Designing a minibinder against TnpV

The target is transposon-encoded protein TnpV from Thomasclavelia cocleata, or possibly one domain of it.

Target sequence: MINKDNTNNKIQFEKIGDIYYPVFNDMQPSLGFYAKKRKEYLKKYYPHQYVQLLKDKQYKKRLFILNCYCEQLYQKRKEKILKRYTTISKTQLKNISTEIQMNTLNEYVYQTKEVIFDGKDFKISE

Starting binder: QEEEDLEEFAKEFLRWLIRWLEQMIEFLKYIYGDSDDEEVKELLAYFEEYLGALESVGFGGLSDEDRRDFRRVHDRLFRRFVRLLERDD

The predicted pose of the binder on its target:
């Protein structure tokens, strides 16, 4: 017999590294593609650092700011490159878009050091 | 066909601007909720008014100048958004 009332109040756990941590289900908004990739990267390769970041009250803000910046940068870079073309095929557009996205990920998301916004651009911390 | 792909990119850019602004609005509401802070209320009201204006304007065939103008406005909005969020640091 399944106890329906208890299943609604269960605390779920997530494995990060070799340790299980509680996951609290809340109605927070999506932080975006680049924020998701940043979380996945830290969780997979730097789980201790990721757990410490979950304790930081400003982490969601910084992650969202990073995502918004990366989306804006992607669009700026895409427009700049597309100005070189009078016509473009669907295959060329897809390849260019993929390259810009990967470059943006490598520059700002797949980084071990903290990325700091200086009021204009993100900088990798020293 | 290829000319249509560049036109579709311009339309996609406009749709992205709207969604980007929607995400910022949603995040402000999540972080600040029912805040009585006048700076938060002012920025949120401005974002909501700008979003409404964007959604009501047909953007088919946007010129390069129009796109640059929208980008400049969104750059200013993003900087104001960041300053508000960092105020609490």
């Amino acid at each position: 017999m399944i106890n329906k009332d208890n299943t609604n109040n269960k605390i779920q756990f997530e494995k990060i590294g070799d340790i299980y941590y509680p996951v609290f289900n809340d109605m927070q908004p999506s932080l975006g593609f680049y924020a998701k990739k940043r979380k996945e990267y830290l969780k997979k390769y730097y789980p201790h650092q990721y757990v410490q970041l979950l304790k930081d009250k400003q982490y969601k803000k910084r992650l969202f700011i990073l995502n918004c910046y990366c989306e804006q940068l992607y669009q700026k870079r895409k427009e700049k490159i597309l100005k070189r073309y009078t016509t473009i095929s669907k295959t060329q557009l897809k390849n260019i878009s993929t390259e810009i996205q990967m470059n943006t990920l490598n520059e700002y998301v797949y980084q071990t050091k903290e990325v700091i916004f200086d009021g204009k651009d993100f900088k990798i911390s020293e | 066909q290829e000319e249509e792909d560049l036109e579709e990119f311009a339309k996609e850019f406009l749709r992205w601007l709207i969604r980007w602004l929607e995400q910022m609005i949603e995040f402000l509401k999540y972080i600040y909720g029912d805040s009585d802070d006048e700076e938060v209320k002012e920025l949120l009201a401005y974002f909501e008014e700008y979003l409404g204006a964007l959604e009501s304007v047909g953007f088919g065939g946007l010129s390069d100048e129009d796109r640059r103008d929208f980008r400049r406005v969104h750059d200013r909005l993003f900087r104001r958004f960041v300053r508000l969020l960092e105020r609490d640091d």

All structures and binding outcomes here are computed, and none has been tested experimentally.

1. Problem: How does predicted binding shift, if at all, when the starting binder takes E3->A + M24->K + H74->N? Solution: It shifts sharply downward. Binder position 24 keeps its contact with target F64 and adds C68, but placing a charge against these nonpolar residues may be costly. The binder's N-terminus also loses contacts with target I88 and K90. The starting binder remains the best design so far.

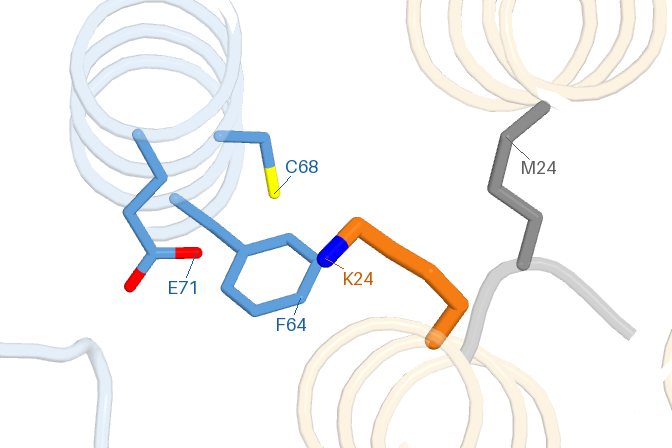
M24->K beside target F64, C68 and E71, with the old side chain gray, the new one orange and target residues blue. The close-ups each come from a single predicted structure, whose polar contacts are dashed; the text follows the consensus of the predictions, so the two can differ.

2. Problem: What is the predicted verdict on E2->N + F27->L + H74->I? Solution: Strongly detrimental, so the set is dropped. The binder's F27 rests against target L31, K61 and F64, whereas the smaller leucine reaches only F64, probably leaving this patch underfilled. Binder N2 also lacks the hydrogen bond that E2 makes to target T87.

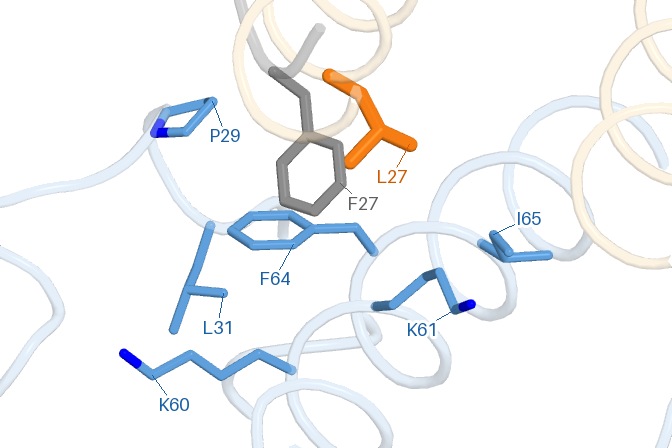
F27->L with target L31, K61 and F64.

3. Problem: True or false: F9->L + Q23->K + R76->E and the best design so far are predicted to bind about equally? Solution: True, and the starting binder stays. Binder position 9 trades target K78, E79 and L82 for L93, while position 23 trades target F64 for a salt bridge to E71. These exchanges may offset each other.

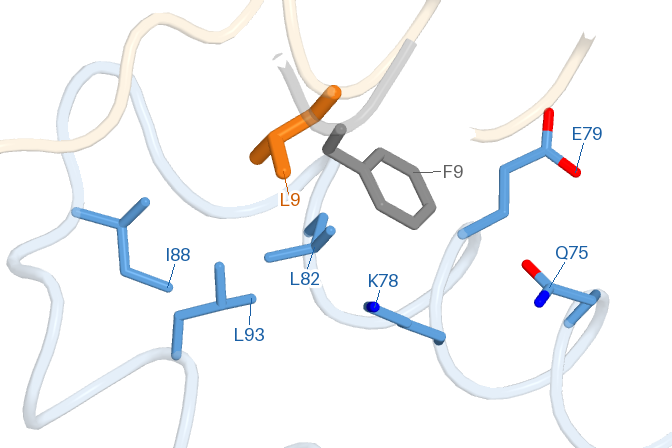
F9->L with target K78, E79, L82 and L93.

4. Problem: How would binding shift with D5->Y + W16->F + R79->K? Solution: It is predicted to strengthen, and all three substitutions are carried forward. Binder R79 only grazes target G119, but K79 lies against F117, hydrogen-bonds to the K120 backbone and pairs with D121, a plausible source of the gain. Binder Y5 moves from target K90 to I88, and F16 stays against target E71 and Q75 without tryptophan's hydrogen bond.

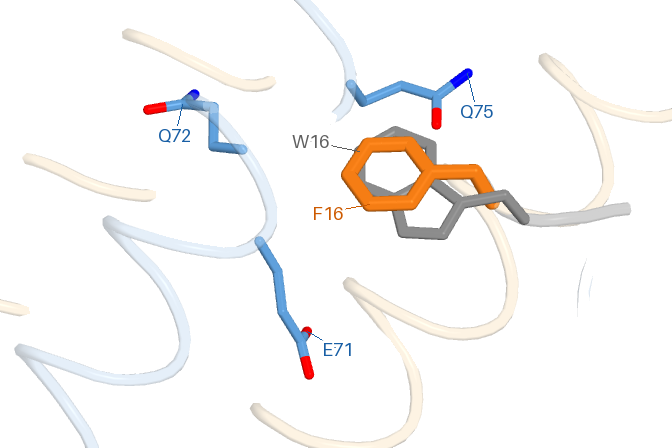
W16->F with target E71, Q72 and Q75.

5. Problem: After I31->A + G52->E + K79->A, is the binder expected to bind more or less avidly? Solution: Much less avidly, so design 4 stands. Alanine at binder position 79 is too short to reach target F117, K120 or D121 and has no charge to offer. That seems the likeliest cause, since binder positions 31 and 52 have little or no contact to lose, though they could affect the fold.

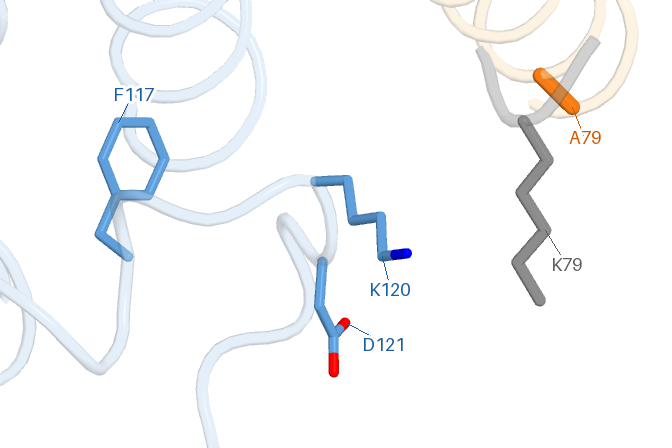
K79->A with target F117, K120 and D121.

6. Problem: With E12->R + K79->L + E86->R, is predicted binding increased, decreased or unchanged? Solution: Decreased, and the set is discarded. Binder L79 touches target F117 and G119 but cannot make lysine's polar bonds, and reversing the charge at binder position 12 removes a salt bridge to target K78. A new hydrogen bond from binder R86 to the target's F117 backbone apparently falls short of compensating.

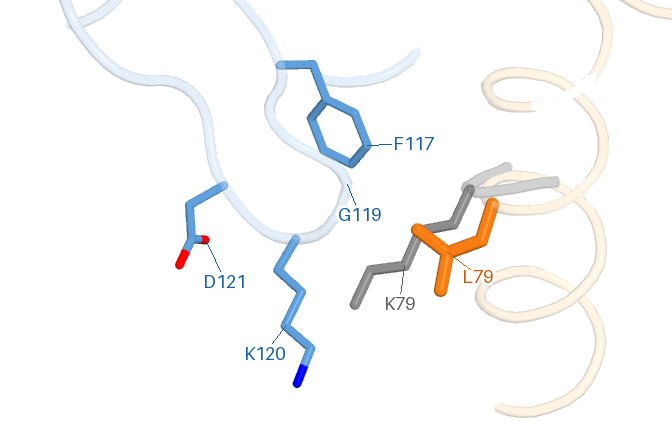
K79->L with target F117, G119, K120 and D121.

7. Problem: Which way, if any, does M24->L + Y30->V + L85->T move predicted binding? Solution: Far downward, with no reliable placement of the binder, so design 4 stays. There, binder M24 touches target F64, Y30 hydrogen-bonds to target Q28 and K60, and L85 covers target K61 and I65. Valine and threonine are shorter and less suited to helices, which may matter, but the new contacts are unknown.

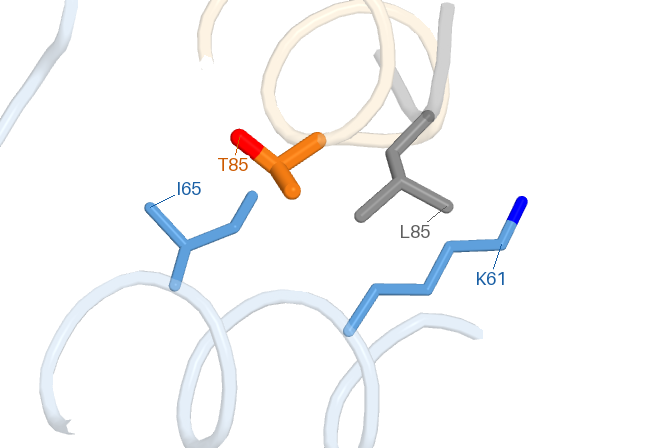
L85->T with target K61 and I65, the variant laid onto the earlier design's pose.

8. Problem: What verdict do the predictions give on E2->Y + Q23->R + F27->A? Solution: Highly detrimental, and none is kept. Binder Y2 gains target Y85, and binder R23 bonds to target S30 and E71. However, binder A27 loses target L31 and K61, and nearby Y30 loses both its hydrogen bonds. As in design 2, removing the ring at position 27 may outweigh gains elsewhere.

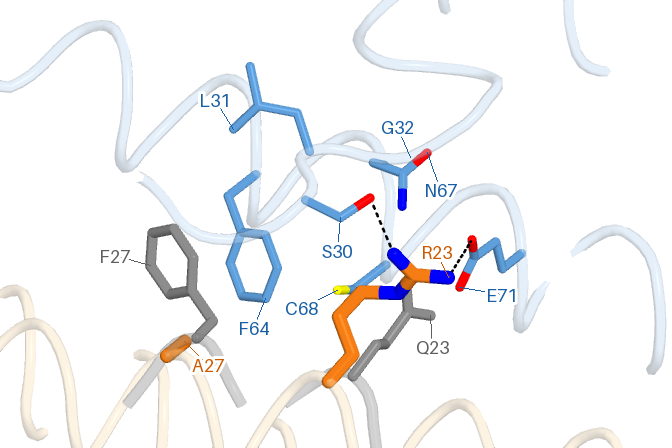
Q23->R + F27->A with target S30, L31, F64 and E71.

9. Problem: Q23->F + D75->S + F78->W is predicted to bind about as well as the best design so far: true or false? Solution: False; it fares far worse, has no dependable pose and is set aside. Serine cannot reproduce binder D75's salt bridge to target K76, nor phenylalanine Q23's hydrogen bond to target E71. Tryptophan may also crowd the space that binder F78 fills among target C68, Y69 and F122.

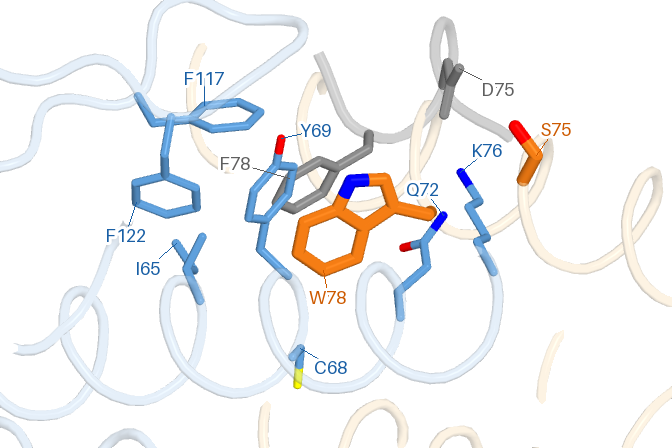
F78->W + D75->S with target C68, Y69, Q72, K76 and F122.

10. Problem: What would happen to binding if the binder took on F16->K + F27->W + R67->K? Solution: It is predicted to weaken greatly, leaving design 4 in place. The binder's position becomes uncertain, so contacts cannot explain the result. The substitutions remove binder F16's ring from target E71 and Q75, enlarge the ring facing target L31, K61 and F64, and alter a salt-bridge partner of target E79.

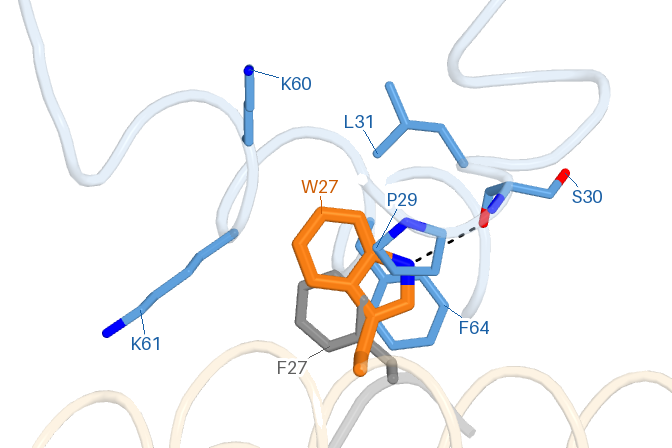
F27->W with target L31, K61 and F64.

11. Problem: Does F13->Q + W20->F + R76->E make the modelled binding more or less avid? Solution: More avid, and this becomes the best design so far. Binder F13 only brushes the target, whereas Q13 hydrogen-bonds to target E79, suggesting that a polar group suits this spot. Binder F20 sits against target C68 and Q72, giving up tryptophan's hydrogen bond to the C68 backbone. Binder position 76 makes no lasting contact either way.

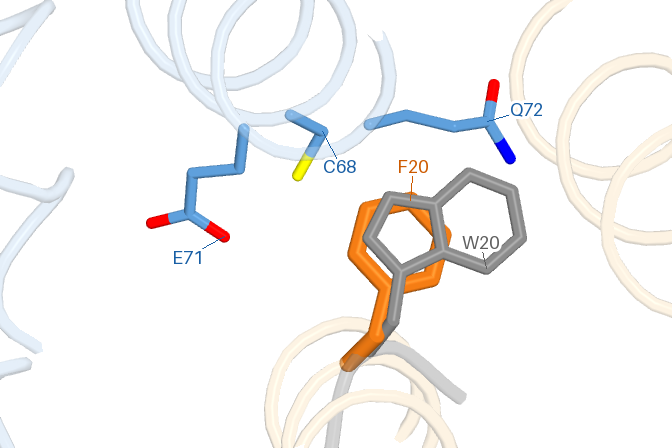
W20->F with target C68, E71 and Q72.

12. Problem: How would you classify predicted binding after E8->F + Q23->K + E86->Q: increased, decreased or unchanged? Solution: Essentially unchanged, so design 11 stays. Binder K23 again pairs with target E71, at the expense of F64 and C68, and binder position 86 swaps target I65 for F117. The pose shifts, and binder Y5's new contacts with target L82, Y85 and T86 may make up for those E2 loses.

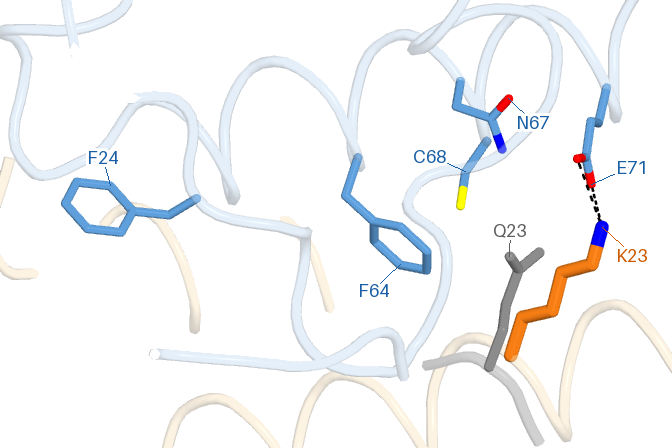
Q23->K with target F64, C68 and E71.

13. Problem: Can you tell how predicted binding shifts with Y5->T + F78->V + R83->F? Solution: It falls steeply, no trustworthy pose emerges, and the set is dropped. Valine is probably too small to span target C68, Y69 and F122 as binder F78 does. Phenylalanine also cannot donate binder R83's hydrogen bond to the target's G119 backbone, and binder Y5's contact with target K90 may suffer too.

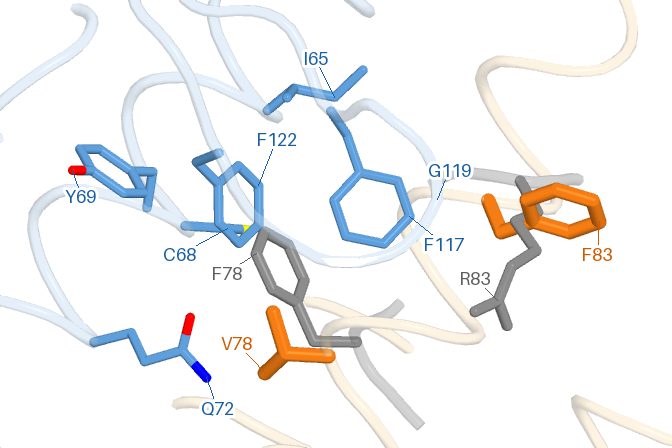
F78->V + R83->F with target C68, Y69, F117, G119 and F122.

14. Problem: What is the computed verdict on F9->Y + Q23->F + R83->M? Solution: Very detrimental, so design 11 stands. Binder F23 reaches target S30, L31 and G32 but forfeits the hydrogen bond to E71. Binder M83 loses target F117 and G119, and binder Y9 loses target K78. The added nonpolar contact seems a poor exchange for these interactions.

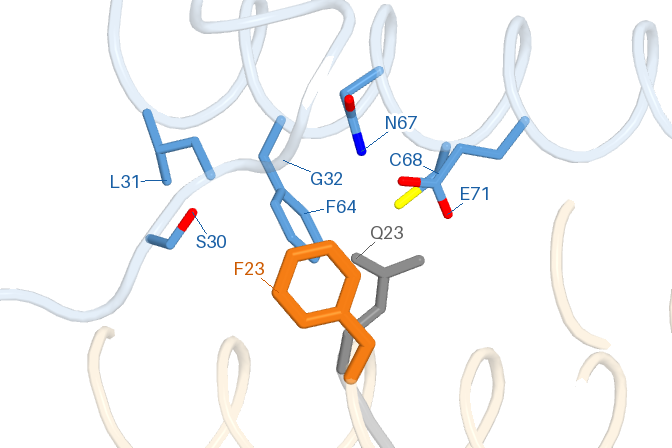
Q23->F with target S30, L31, G32, F64 and E71.

15. Problem: Is it true that Y5->F + F20->D + F27->L roughly matches the best design so far in predicted binding? Solution: No; it is far worse and is discarded. The pose shifts, with binder F5 moving to target L82 and I88. Binder D20 hydrogen-bonds to target Q72 but brings a negative charge close to E71, and binder L27 again misses target L31 and K61. Repulsion and lost packing could both contribute.

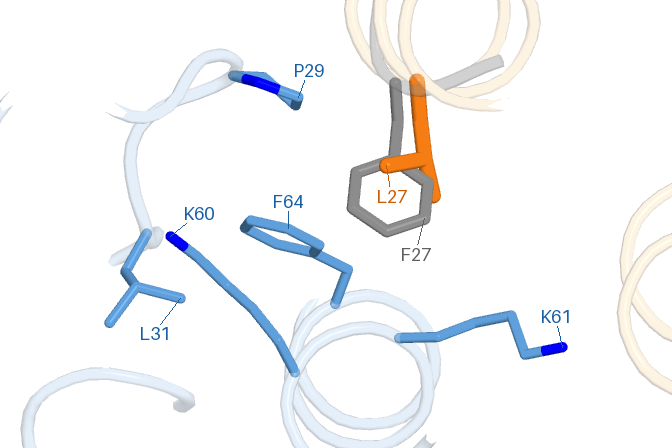
F27->L with target P29, L31, K61 and F64.

16. Problem: How would binding respond to E12->S + R19->K + H74->V? Solution: It is predicted to stay about level, and design 11 remains. Binder positions 19 and 74 hardly engage the target. Binder S12 gives up E12's bonds to target Q75 and K78, and binder K79's salt bridge to target D121 disappears, so neither ion pair seems indispensable.

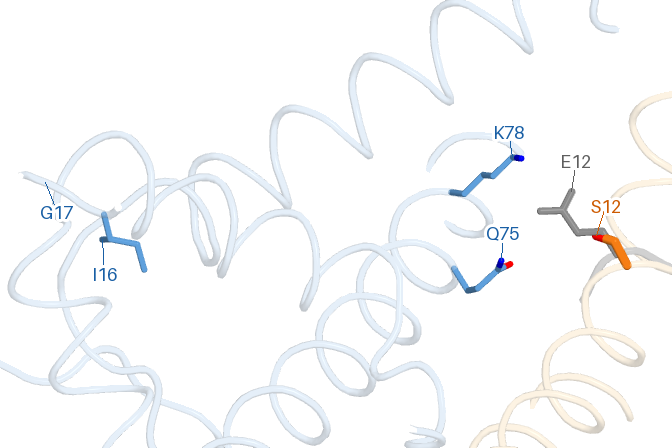
E12->S with target Q75 and K78.

17. Problem: With E2->L + I31->G + F81->A, should we expect more or less avid binding? Solution: Less avid, by prediction, so none is kept. Binder G31 and A81 lose target K61 and F64 respectively, probably thinning the cover over that patch, and glycine may loosen the helix. Binder L2 touches target T86 in place of T87, I88 and S89.

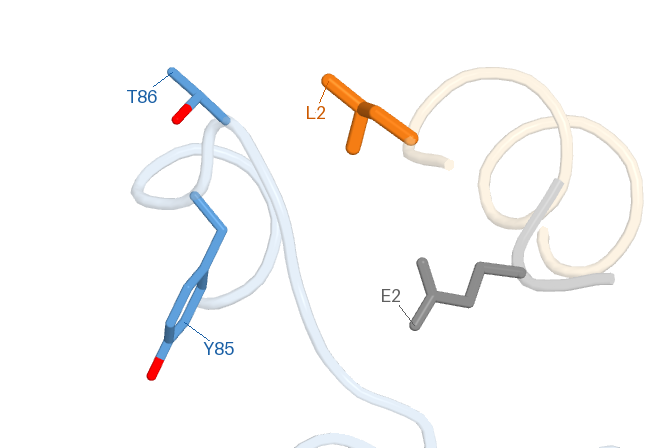
E2->L with target Y85 and T86, the old binder laid onto the new pose.

18. Problem: Does Y5->E + F20->Q + I31->M leave predicted binding increased, decreased or unchanged? Solution: Roughly unchanged, and the set is not adopted. Binder E5 and M31 preserve the contacts with target K90 and K61. Binder Q20 keeps touching target C68 and hydrogen-bonds to its backbone, E71 and Q72. Unlike aspartate, neutral glutamine seems able to stand in for the ring.

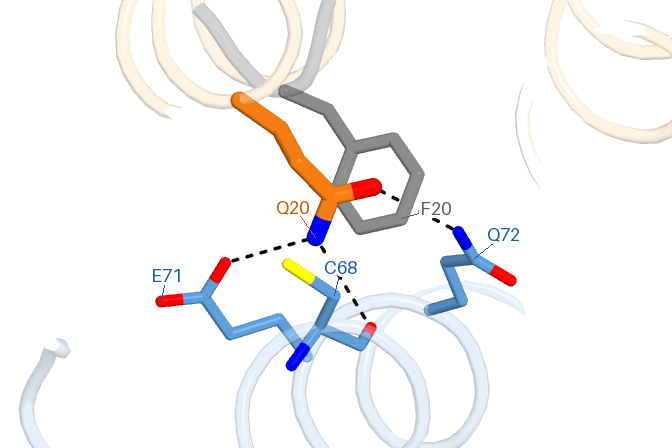
F20->Q with target C68, E71 and Q72.

The best design overall is design 11, which carries D5->Y + F13->Q + W16->F + W20->F + R76->E + R79->K and is predicted to bind better than the start, with a confidently modelled interface.

Final binder: QEEEYLEEFAKEQLRFLIRFLEQMIEFLKYIYGDSDDEEVKELLAYFEEYLGALESVGFGGLSDEDRRDFRRVHDELFKRFVRLLERDD

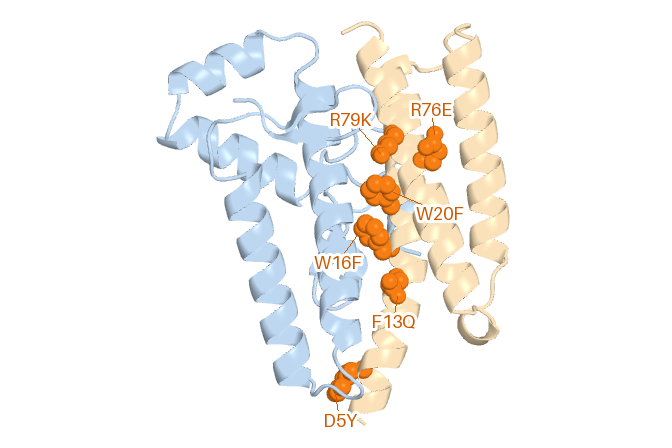
The final complex, with the target pale blue, the binder pale orange and side chains that differ from the start as orange spheres.

Since substitutions always come in threes, each position's preference is an inference. The predictions favor phenylalanine at binder position 27, against target L31, K61 and F64, and at 78, against target C68, Y69 and F122. Binder I31, F81, V82 and L85 extend this nonpolar cover around target K61, F64 and I65, and F16 lies against target E71 and Q75.

Around that core, the predictions favor polar partners: binder Q13 for target E79, glutamine or lysine at 23 for target E71, D75 for target K76, and K79 and R83 for the target's F117 to D121 stretch. Binder position 20 accepts phenylalanine or glutamine, and positions 5 and 12 appear forgiving. The predictions argue against resizing the rings at binder positions 27 and 78, putting nonpolar residues at 23, 79 or 83, and placing a negative charge at 20, beside target E71.